Q: The target is rRNA small subunit methyltransferase H from Gammaproteobacteria, possibly just one domain: MMENYKHTTVLLDEAVNGLNIRPDGIYIDGTFGRGGHSRLILSRLGAEGRLLAIDRDPQAIAVAQTIDDPRFSIVHGPFSQLAEYVGERNLTGKIDGILLESRRLFPAA

The starting binder is a nanobody: QLQLVESGGGLVQAGGSMRLSCAASRNVFTNRMGWHRQAPGKQRELVAKIYGDKTYYADSVKGRFTISRDNTKNTVYLQMNSLKVEDTAVYYCAAPLWGDSWDYWGQGTQVTVSS

Co-folded model of the target and the binder:
Amino acid sequence: MMENYKHTTVLLDEAVNGLNIRPDGIYIDGTFGRGGHSRLILSRLGAEGRLLAIDRDPQAIAVAQTIDDPRFSIVHGPFSQLAEYVGERNLTGKIDGILLESRRLFPAA
Amino acid sequence: QLQLVESGGGLVQAGGSMRLSCAASRNVFTNRMGWHRQAPGKQRELVAKIYGDKTYYADSVKGRFTISRDNTKNTVYLQMNSLKVEDTAVYYCAAPLWGDSWDYWGQGTQVTVSS
């Protein structure tokens, strides 16, 4: 198992750094998971920034419900319908970055 | 499109209890959901909301109404106890796209409290 606190933190920072978050930007987290990337993105957004997260897993949606932040929105559904979710929010053409990170934790060898 | 469908309304005597349900075609209640009501001749008012692990209740229903959710059923509930004639209204569930914008609404369910 390659899971440890320091290793996990570095991977999250590297993925989010690649988005070059602007405080007033609008971002997509393509797979919410347990919210690590989403929470880090939110920590770098200002009052006008927005984050839309997506997940198919009901358990991920349950975790997302614990985020009490008006800049954050979560959709329970497939990523393949992203254009619909974005259009519903009048965000077509306004997305500043999309995180497509799908990180699998390998079992200990 | 997201759809919200209320159920559980009906006729109940004062002092009674009733539970309303709001089923969503998707789980959009991840941050916030609100129950609103509109009594005859009055403006629609927020009754209860759930956001994160917190709740809000209007003063007129505090202590009598409880909002809750069940993620396995994509459903939010409003438990109404100690009902009063003044609670008679059409009850709507609503969900925001962002913050408290209340962008999506159900069709409403009638609650009638008789004396």

Where do they meet?

A: Every structure and binding effect here is computed, not measured. Numbering runs sequentially along each chain, without an antibody scheme. The binder's CDR3 lies against target strand residues R50, L51, F72 and S73 and nearby R89. CDR1 reaches target I61, I74, H76 and E88, while CDR2 meets Q65 in a helix and D68 in a loop. The starting binder is the first template, and any mutant that does better replaces it.

Q: The first mutant has N to I at position 27, T to F at position 30 and G to D at position 52. What happens?

A: In CDR1, N27 rests on target H76, and T30 on I61 and I74; in CDR2, G52 shares a backbone hydrogen bond with target Q65. The set is predicted to impair binding. No reliable pose emerges, though the larger side chains at 30 and 52 may crowd the site.

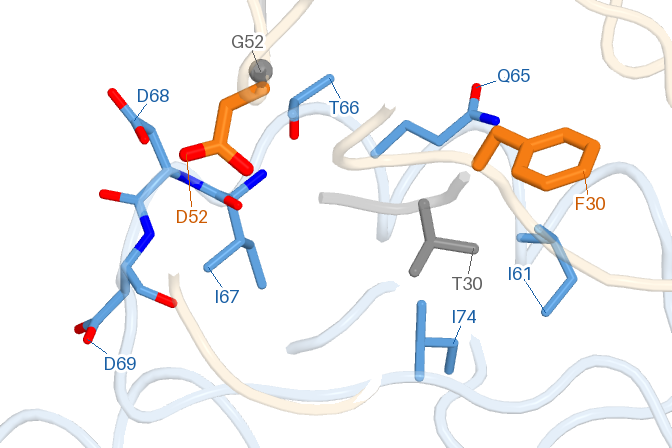
T to F at position 30 and G to D at position 52, overlaid on the template's pose, with old side chains gray, new ones orange and target residues, including I61, Q65 and I74, blue. The close-ups each come from a single predicted structure, whose polar contacts are dashed; a bond that most other predictions lack is treated as absent in the text.

Q: What about G to K at position 99 with S to E at position 101, in CDR3?

A: G99 grazes target P70, and S101 has no lasting contact. Predicted affinity decreases. The mutant cannot be placed with confidence, so contacts offer no explanation.

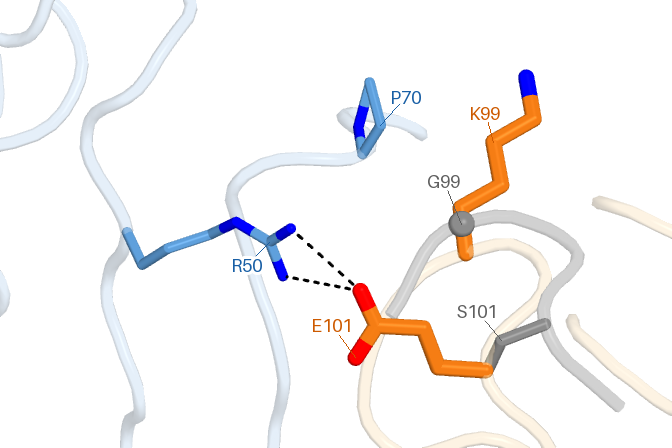
G to K at position 99 and S to E at position 101, with target R50 and P70.

Q: And W to D at position 98 with G to V at position 99?

A: Next to the lightly engaged G99, W98 nestles among target R50, L51, R71, F72, S73, R89 and L91. The pair is computed to be unfavorable. The pose is uncertain, but a small, charged aspartate probably cannot replace the broad indole ring.

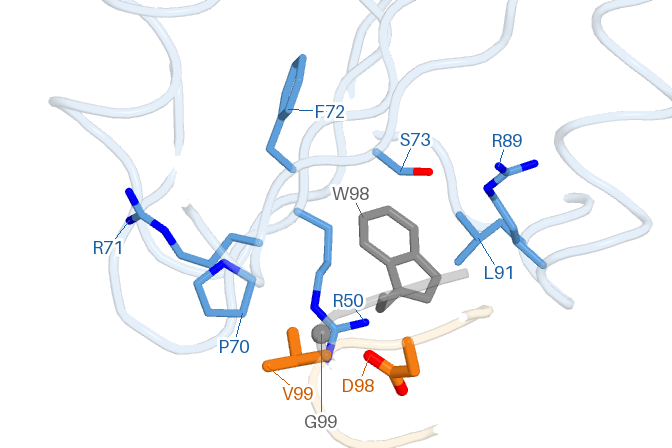
W to D at position 98 and G to V at position 99, overlaid on the template's pose by target P70, F72 and R89.

Q: Suppose G to S at position 99 comes with Y to H at position 104?

A: These CDR3 residues only brush target P70 and E88, respectively. The mutations are predicted to be harmful. There is no dependable pose, and such faint original contacts do not explain the loss.

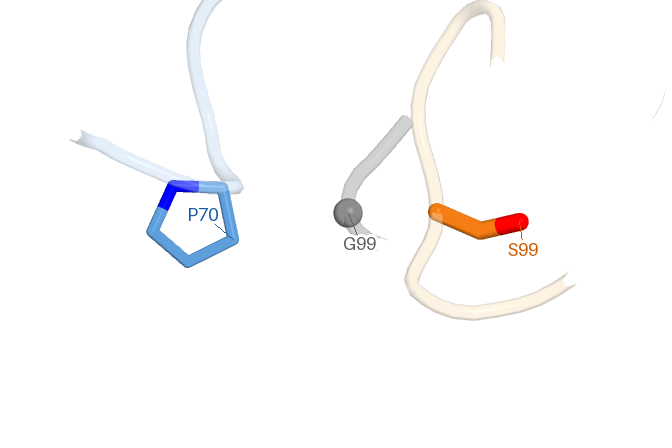
G to S at position 99, overlaid on the template's pose by target P70.

Q: How about R to T at position 26 and W to Q at position 98?

A: R26 in CDR1 leans on target Y85 and forms a salt bridge with E88, while W98 covers the strand patch. The modelled interface deteriorates. Placement is unresolved; losing the charge pair, the ring or both could be responsible.

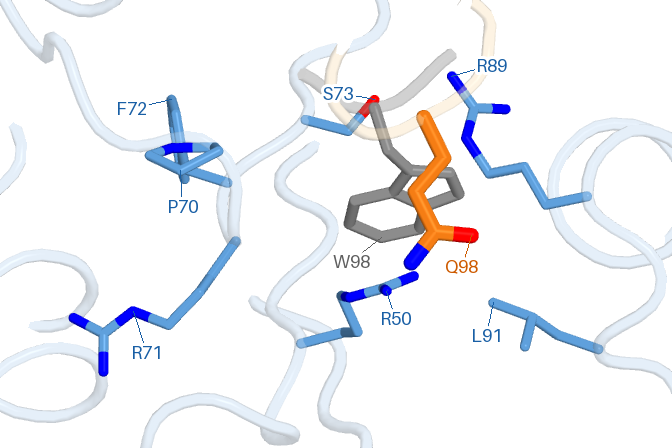
W to Q at position 98, overlaid on the template's pose by target R50, F72 and L91.

Q: What follows from R to L at position 32 and W to E at position 98?

A: R32 in CDR1 pairs with target D68, and W98 sits on the strands. This combination is predicted to impair binding, and yields no trustworthy pose. Every mutant lacking the tryptophan fares worse, suggesting that it matters, although none changes it alone.

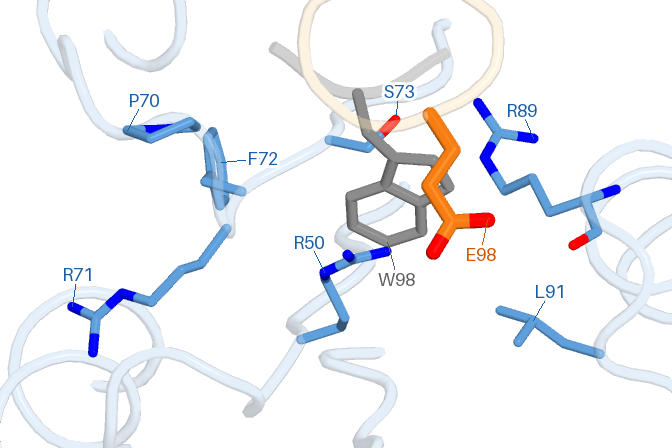
W to E at position 98, overlaid on the template's pose by target R50, F72 and R89.

Q: And N to Y at position 27 with F to V at position 29, in CDR1?

A: N27 contacts target H76, and F29 skims Q65. The pair is predicted to be harmless but no real gain, so the template stays. Y27 lies against target V75 and Y85, while V29 has no stable partner. One modest contact may simply replace another.

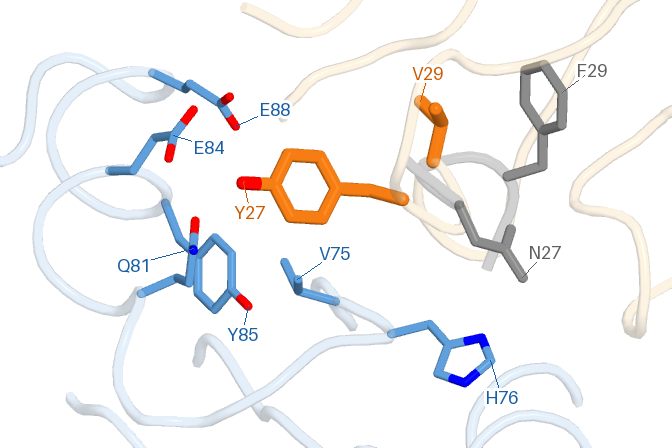
N to Y at position 27 and F to V at position 29, with the template overlaid on the mutant's pose by target V75, H76 and Y85.

Q: What do P to G at position 96 and G to K at position 99 do?

A: P96 in CDR3 makes no sustained contact, and G99 just reaches target P70. Predicted affinity increases greatly, and this becomes the template. K99 lies along target D68, D69 and P70, forming a salt bridge with D68. The binder shifts: F29 gains target I61 and H76, Y51 moves from target D68 to Q65, and N27's packing and G52's hydrogen bond are lost. Lysine suits this acidic loop, yet the earlier K99 mutant, with P96 and E101, fares worse. Perhaps replacing rigid proline with glycine lets CDR3 position the lysine.

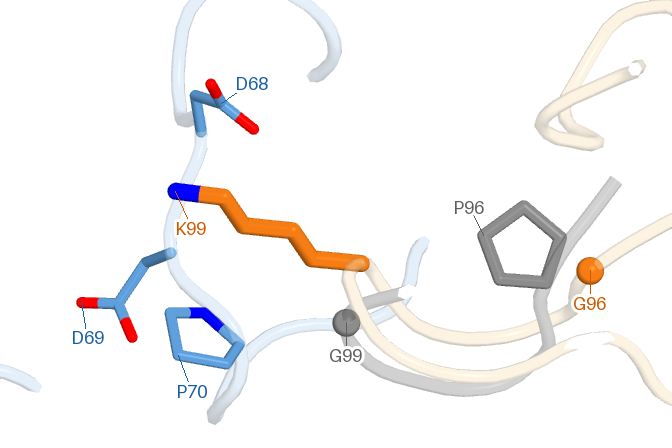
P to G at position 96 and G to K at position 99, with target D68, D69 and P70.

Q: How does L to Q at position 97 with K to W at position 99 compare?

A: L97 in CDR3 rests against target E88 and R89, its backbone hydrogen-bonded to S73; K99 holds the acidic loop. The modelled interface deteriorates sharply. No convincing pose remains, plausibly because both a nonpolar contact and a salt bridge are disrupted.

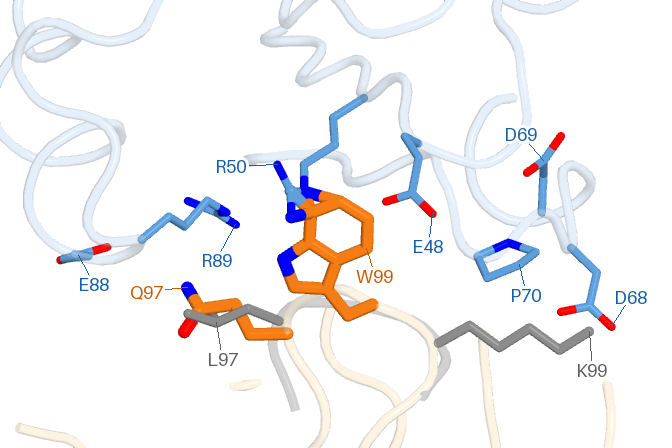
L to Q at position 97 and K to W at position 99, with target D68, P70, E88 and R89.

Q: What of F to G at position 29, Y to F at position 51 and K to E at position 54?

A: F29 touches target I61 and H76, and its backbone bonds to Q65. In CDR2, Y51 meets target Q65 and K54 grazes D68. The trio is computed to be strongly unfavorable. The pose is unclear, but glycine may loosen CDR1, and target D68 may repel the glutamate.

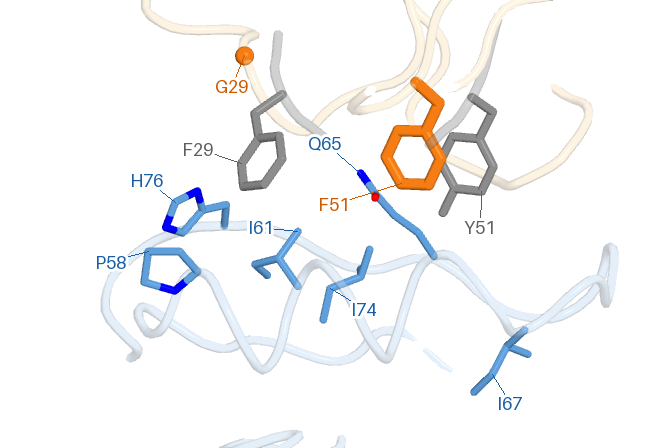
F to G at position 29 and Y to F at position 51, with target I61, Q65 and H76.

Q: And T to G at position 30 with G to H at position 52?

A: T30 sits among target I61, I74 and H76, hydrogen-bonding to the I74 backbone; G52 brushes target Q65. Predicted affinity decreases steeply. Without a reliable pose, lost threonine contacts and crowding by histidine are only possibilities.

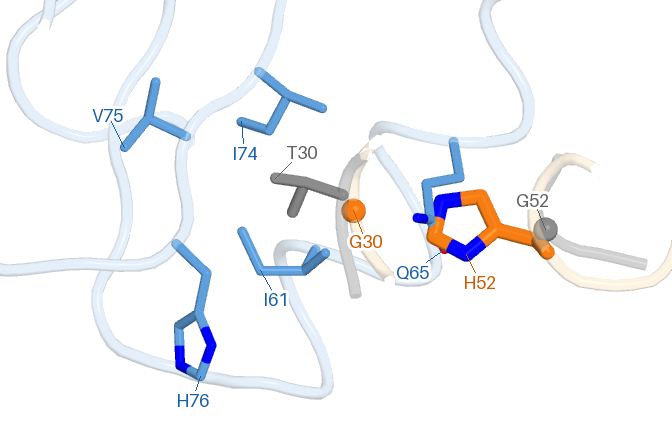
T to G at position 30 and G to H at position 52, overlaid on the template's pose by target I61, Q65 and I74.

Q: What happens with N to Y at position 31 and S to E at position 101?

A: Neither N31 in CDR1 nor S101 consistently touches the target in this template. The pair is predicted to be helpful, and both are carried forward. Y31 hydrogen-bonds to target E88, while E101 finds no steady partner. The tyrosine's longer reach may help, but its effect is not isolated.

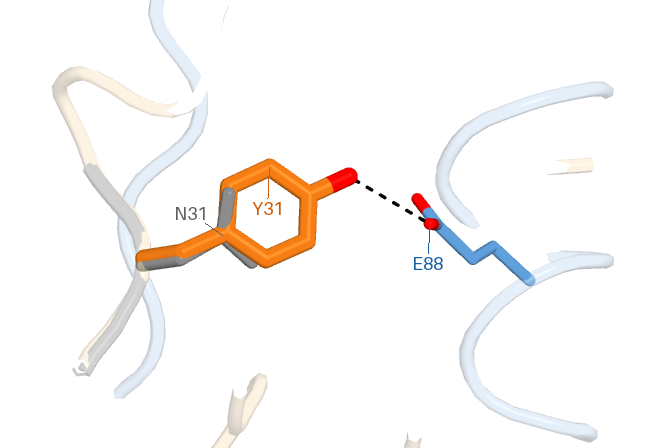
N to Y at position 31, with target E88.

Q: How about F to Y at position 29, L to N at position 97 and K to I at position 99?

A: F29 contacts target I61, H76 and Q65; L97 meets target S73, E88 and R89; K99 pairs with target D68. The set is predicted to impair binding severely. Y29 loses target H76, N97 gives up E88 but hydrogen-bonds to R89, and I99 keeps only P70. The new bond apparently cannot repay the lost packing and salt bridge.

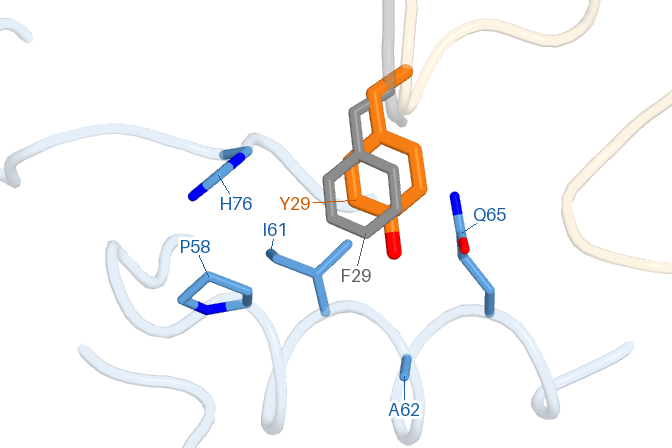
F to Y at position 29, with target I61, Q65 and H76.

Q: And F to I at position 29, R to H at position 32 and D to T at position 103?

A: F29 has those same contacts, R32 now only skims target I67, and D103 in CDR3 has no regular partner. The modelled interface improves, making this the template. I29 keeps the backbone bond to target Q65, H32 and T103 make no lasting contact, and K54 gains a hydrogen bond to the backbone of target T66. However, positions 29 and 30 lose packing and Y31 loses its hydrogen bond, so contacts do not readily explain the gain.

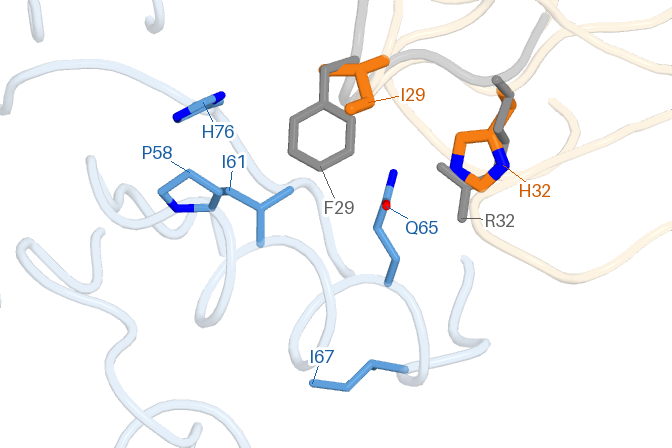
F to I at position 29 and R to H at position 32, with target I61, Q65, I67 and H76.

Q: What about K to A at position 99 with E to S at position 101?

A: In this template, K99 forms a salt bridge with target D68, and E101 with target R50. Predicted affinity decreases. A99 reaches only target P70, and S101 has no stable contact. Losing the charge pairs probably outweighs the hydrogen bonds that Y31 and Y104 gain to target E88.

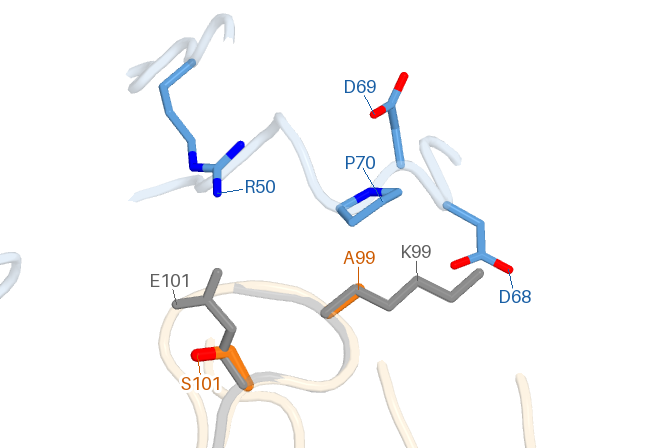
K to A at position 99 and E to S at position 101, with target R50, D68 and P70.

Q: Suppose L to S at position 97 accompanies K to N at position 99?

A: L97 lies against target E88 and R89, and K99 along the acidic loop. The mutations are predicted to be very harmful. S97 keeps the backbone bond to target S73 and adds a hydrogen bond to R89, but loses E88. N99 disengages, and K54 loses its bond. Short polar side chains seem unable to cover these surfaces.

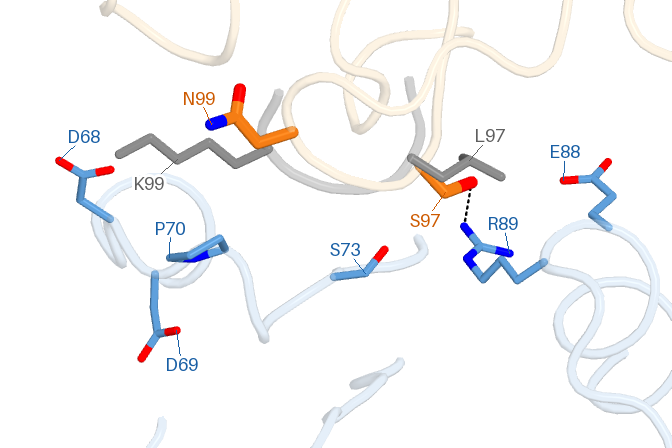
L to S at position 97 and K to N at position 99, with target D68, S73, E88 and R89.

Q: What comes of K to A at position 54, L to Y at position 97 and K to F at position 99?

A: K54 bonds to the backbone of target T66, L97 contacts target S73, E88 and R89, and K99 pairs with target D68. This mutant is computed to be highly unfavorable. Both aromatic residues keep their predecessors' packing partners, but the salt bridge disappears and A54 loses contact. That suggests packing alone is not enough here.

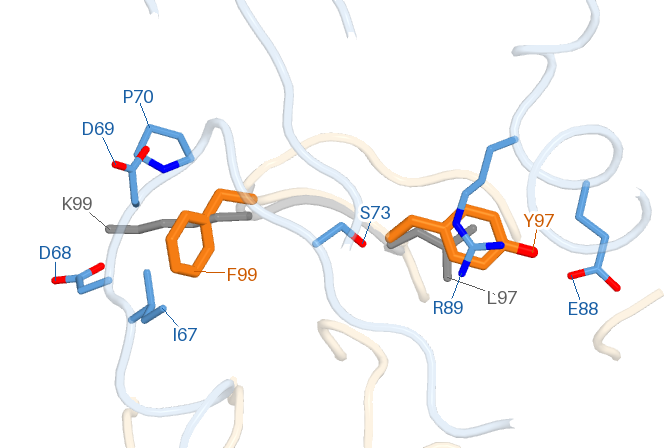
L to Y at position 97 and K to F at position 99, with target D68, P70, E88 and R89.

Q: And G to D at position 52, K to R at position 54 and L to I at position 97?

A: G52 lightly touches target Q65, K54 bonds to target T66, and L97 leans on target E88 and R89. The modelled interface deteriorates markedly. D52 presses on target Q65, R54 bonds to that residue's backbone, and I97 loses target E88. W98 also loses packing against target R89, and K99 against D68. Isoleucine's branching near the backbone may disturb CDR3, or aspartate may be unwelcome near the acidic loop.

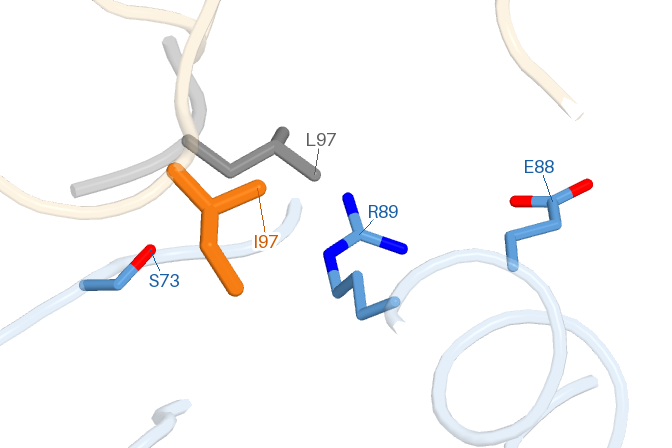
L to I at position 97, with target S73, E88 and R89.

Q: Which design is best overall?

A: The current template, which has a confidently modelled interface and far better predicted binding than the start: QLQLVESGGGLVQAGGSMRLSCAASRNVITYHMGWHRQAPGKQRELVAKIYGDKTYYADSVKGRFTISRDNTKNTVYLQMNSLKVEDTAVYYCAAGLWKDEWTYWGQGTQVTVSS

It carries F to I at position 29, N to Y at position 31, R to H at position 32, P to G at position 96, G to K at position 99, S to E at position 101 and D to T at position 103.

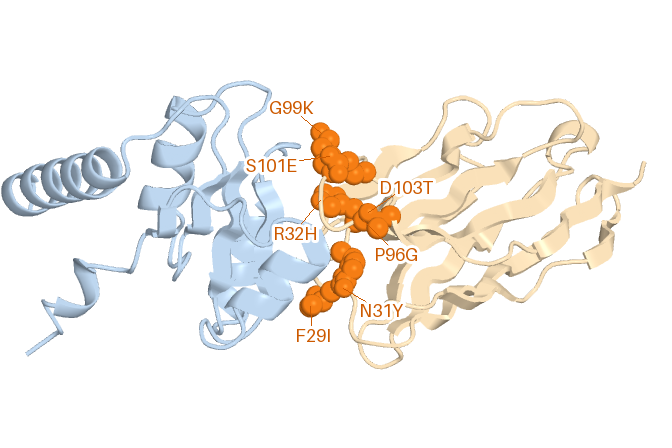
The final complex, with the target pale blue, the binder pale orange and side chains that differ from the start as orange spheres.

Q: What does this target want from a binder?

A: The predictions favor an interface centered on CDR3: leucine at 97 against target E88 and R89, with its backbone bonded to S73; a broad tryptophan at 98 over the strands; and positively charged lysine at 99 beside target D68, probably aided by flexible glycine at 96. Around these, binder E101 pairs with target R50, and binder R26 with target E84 and E88. Binder T30 rests on target I74, binder Y51 and the I29 backbone meet target Q65, and binder K54 bonds to the backbone of target T66.

Because the mutations come in groups, individual preferences remain inferences. Position 29 appears to accept smaller nonpolar side chains. The predictions disfavor mutants that put polar or acidic residues at 98, remove the charge at 99, enlarge G52, or replace T30, K54 or L97, even when the replacement makes a new hydrogen bond.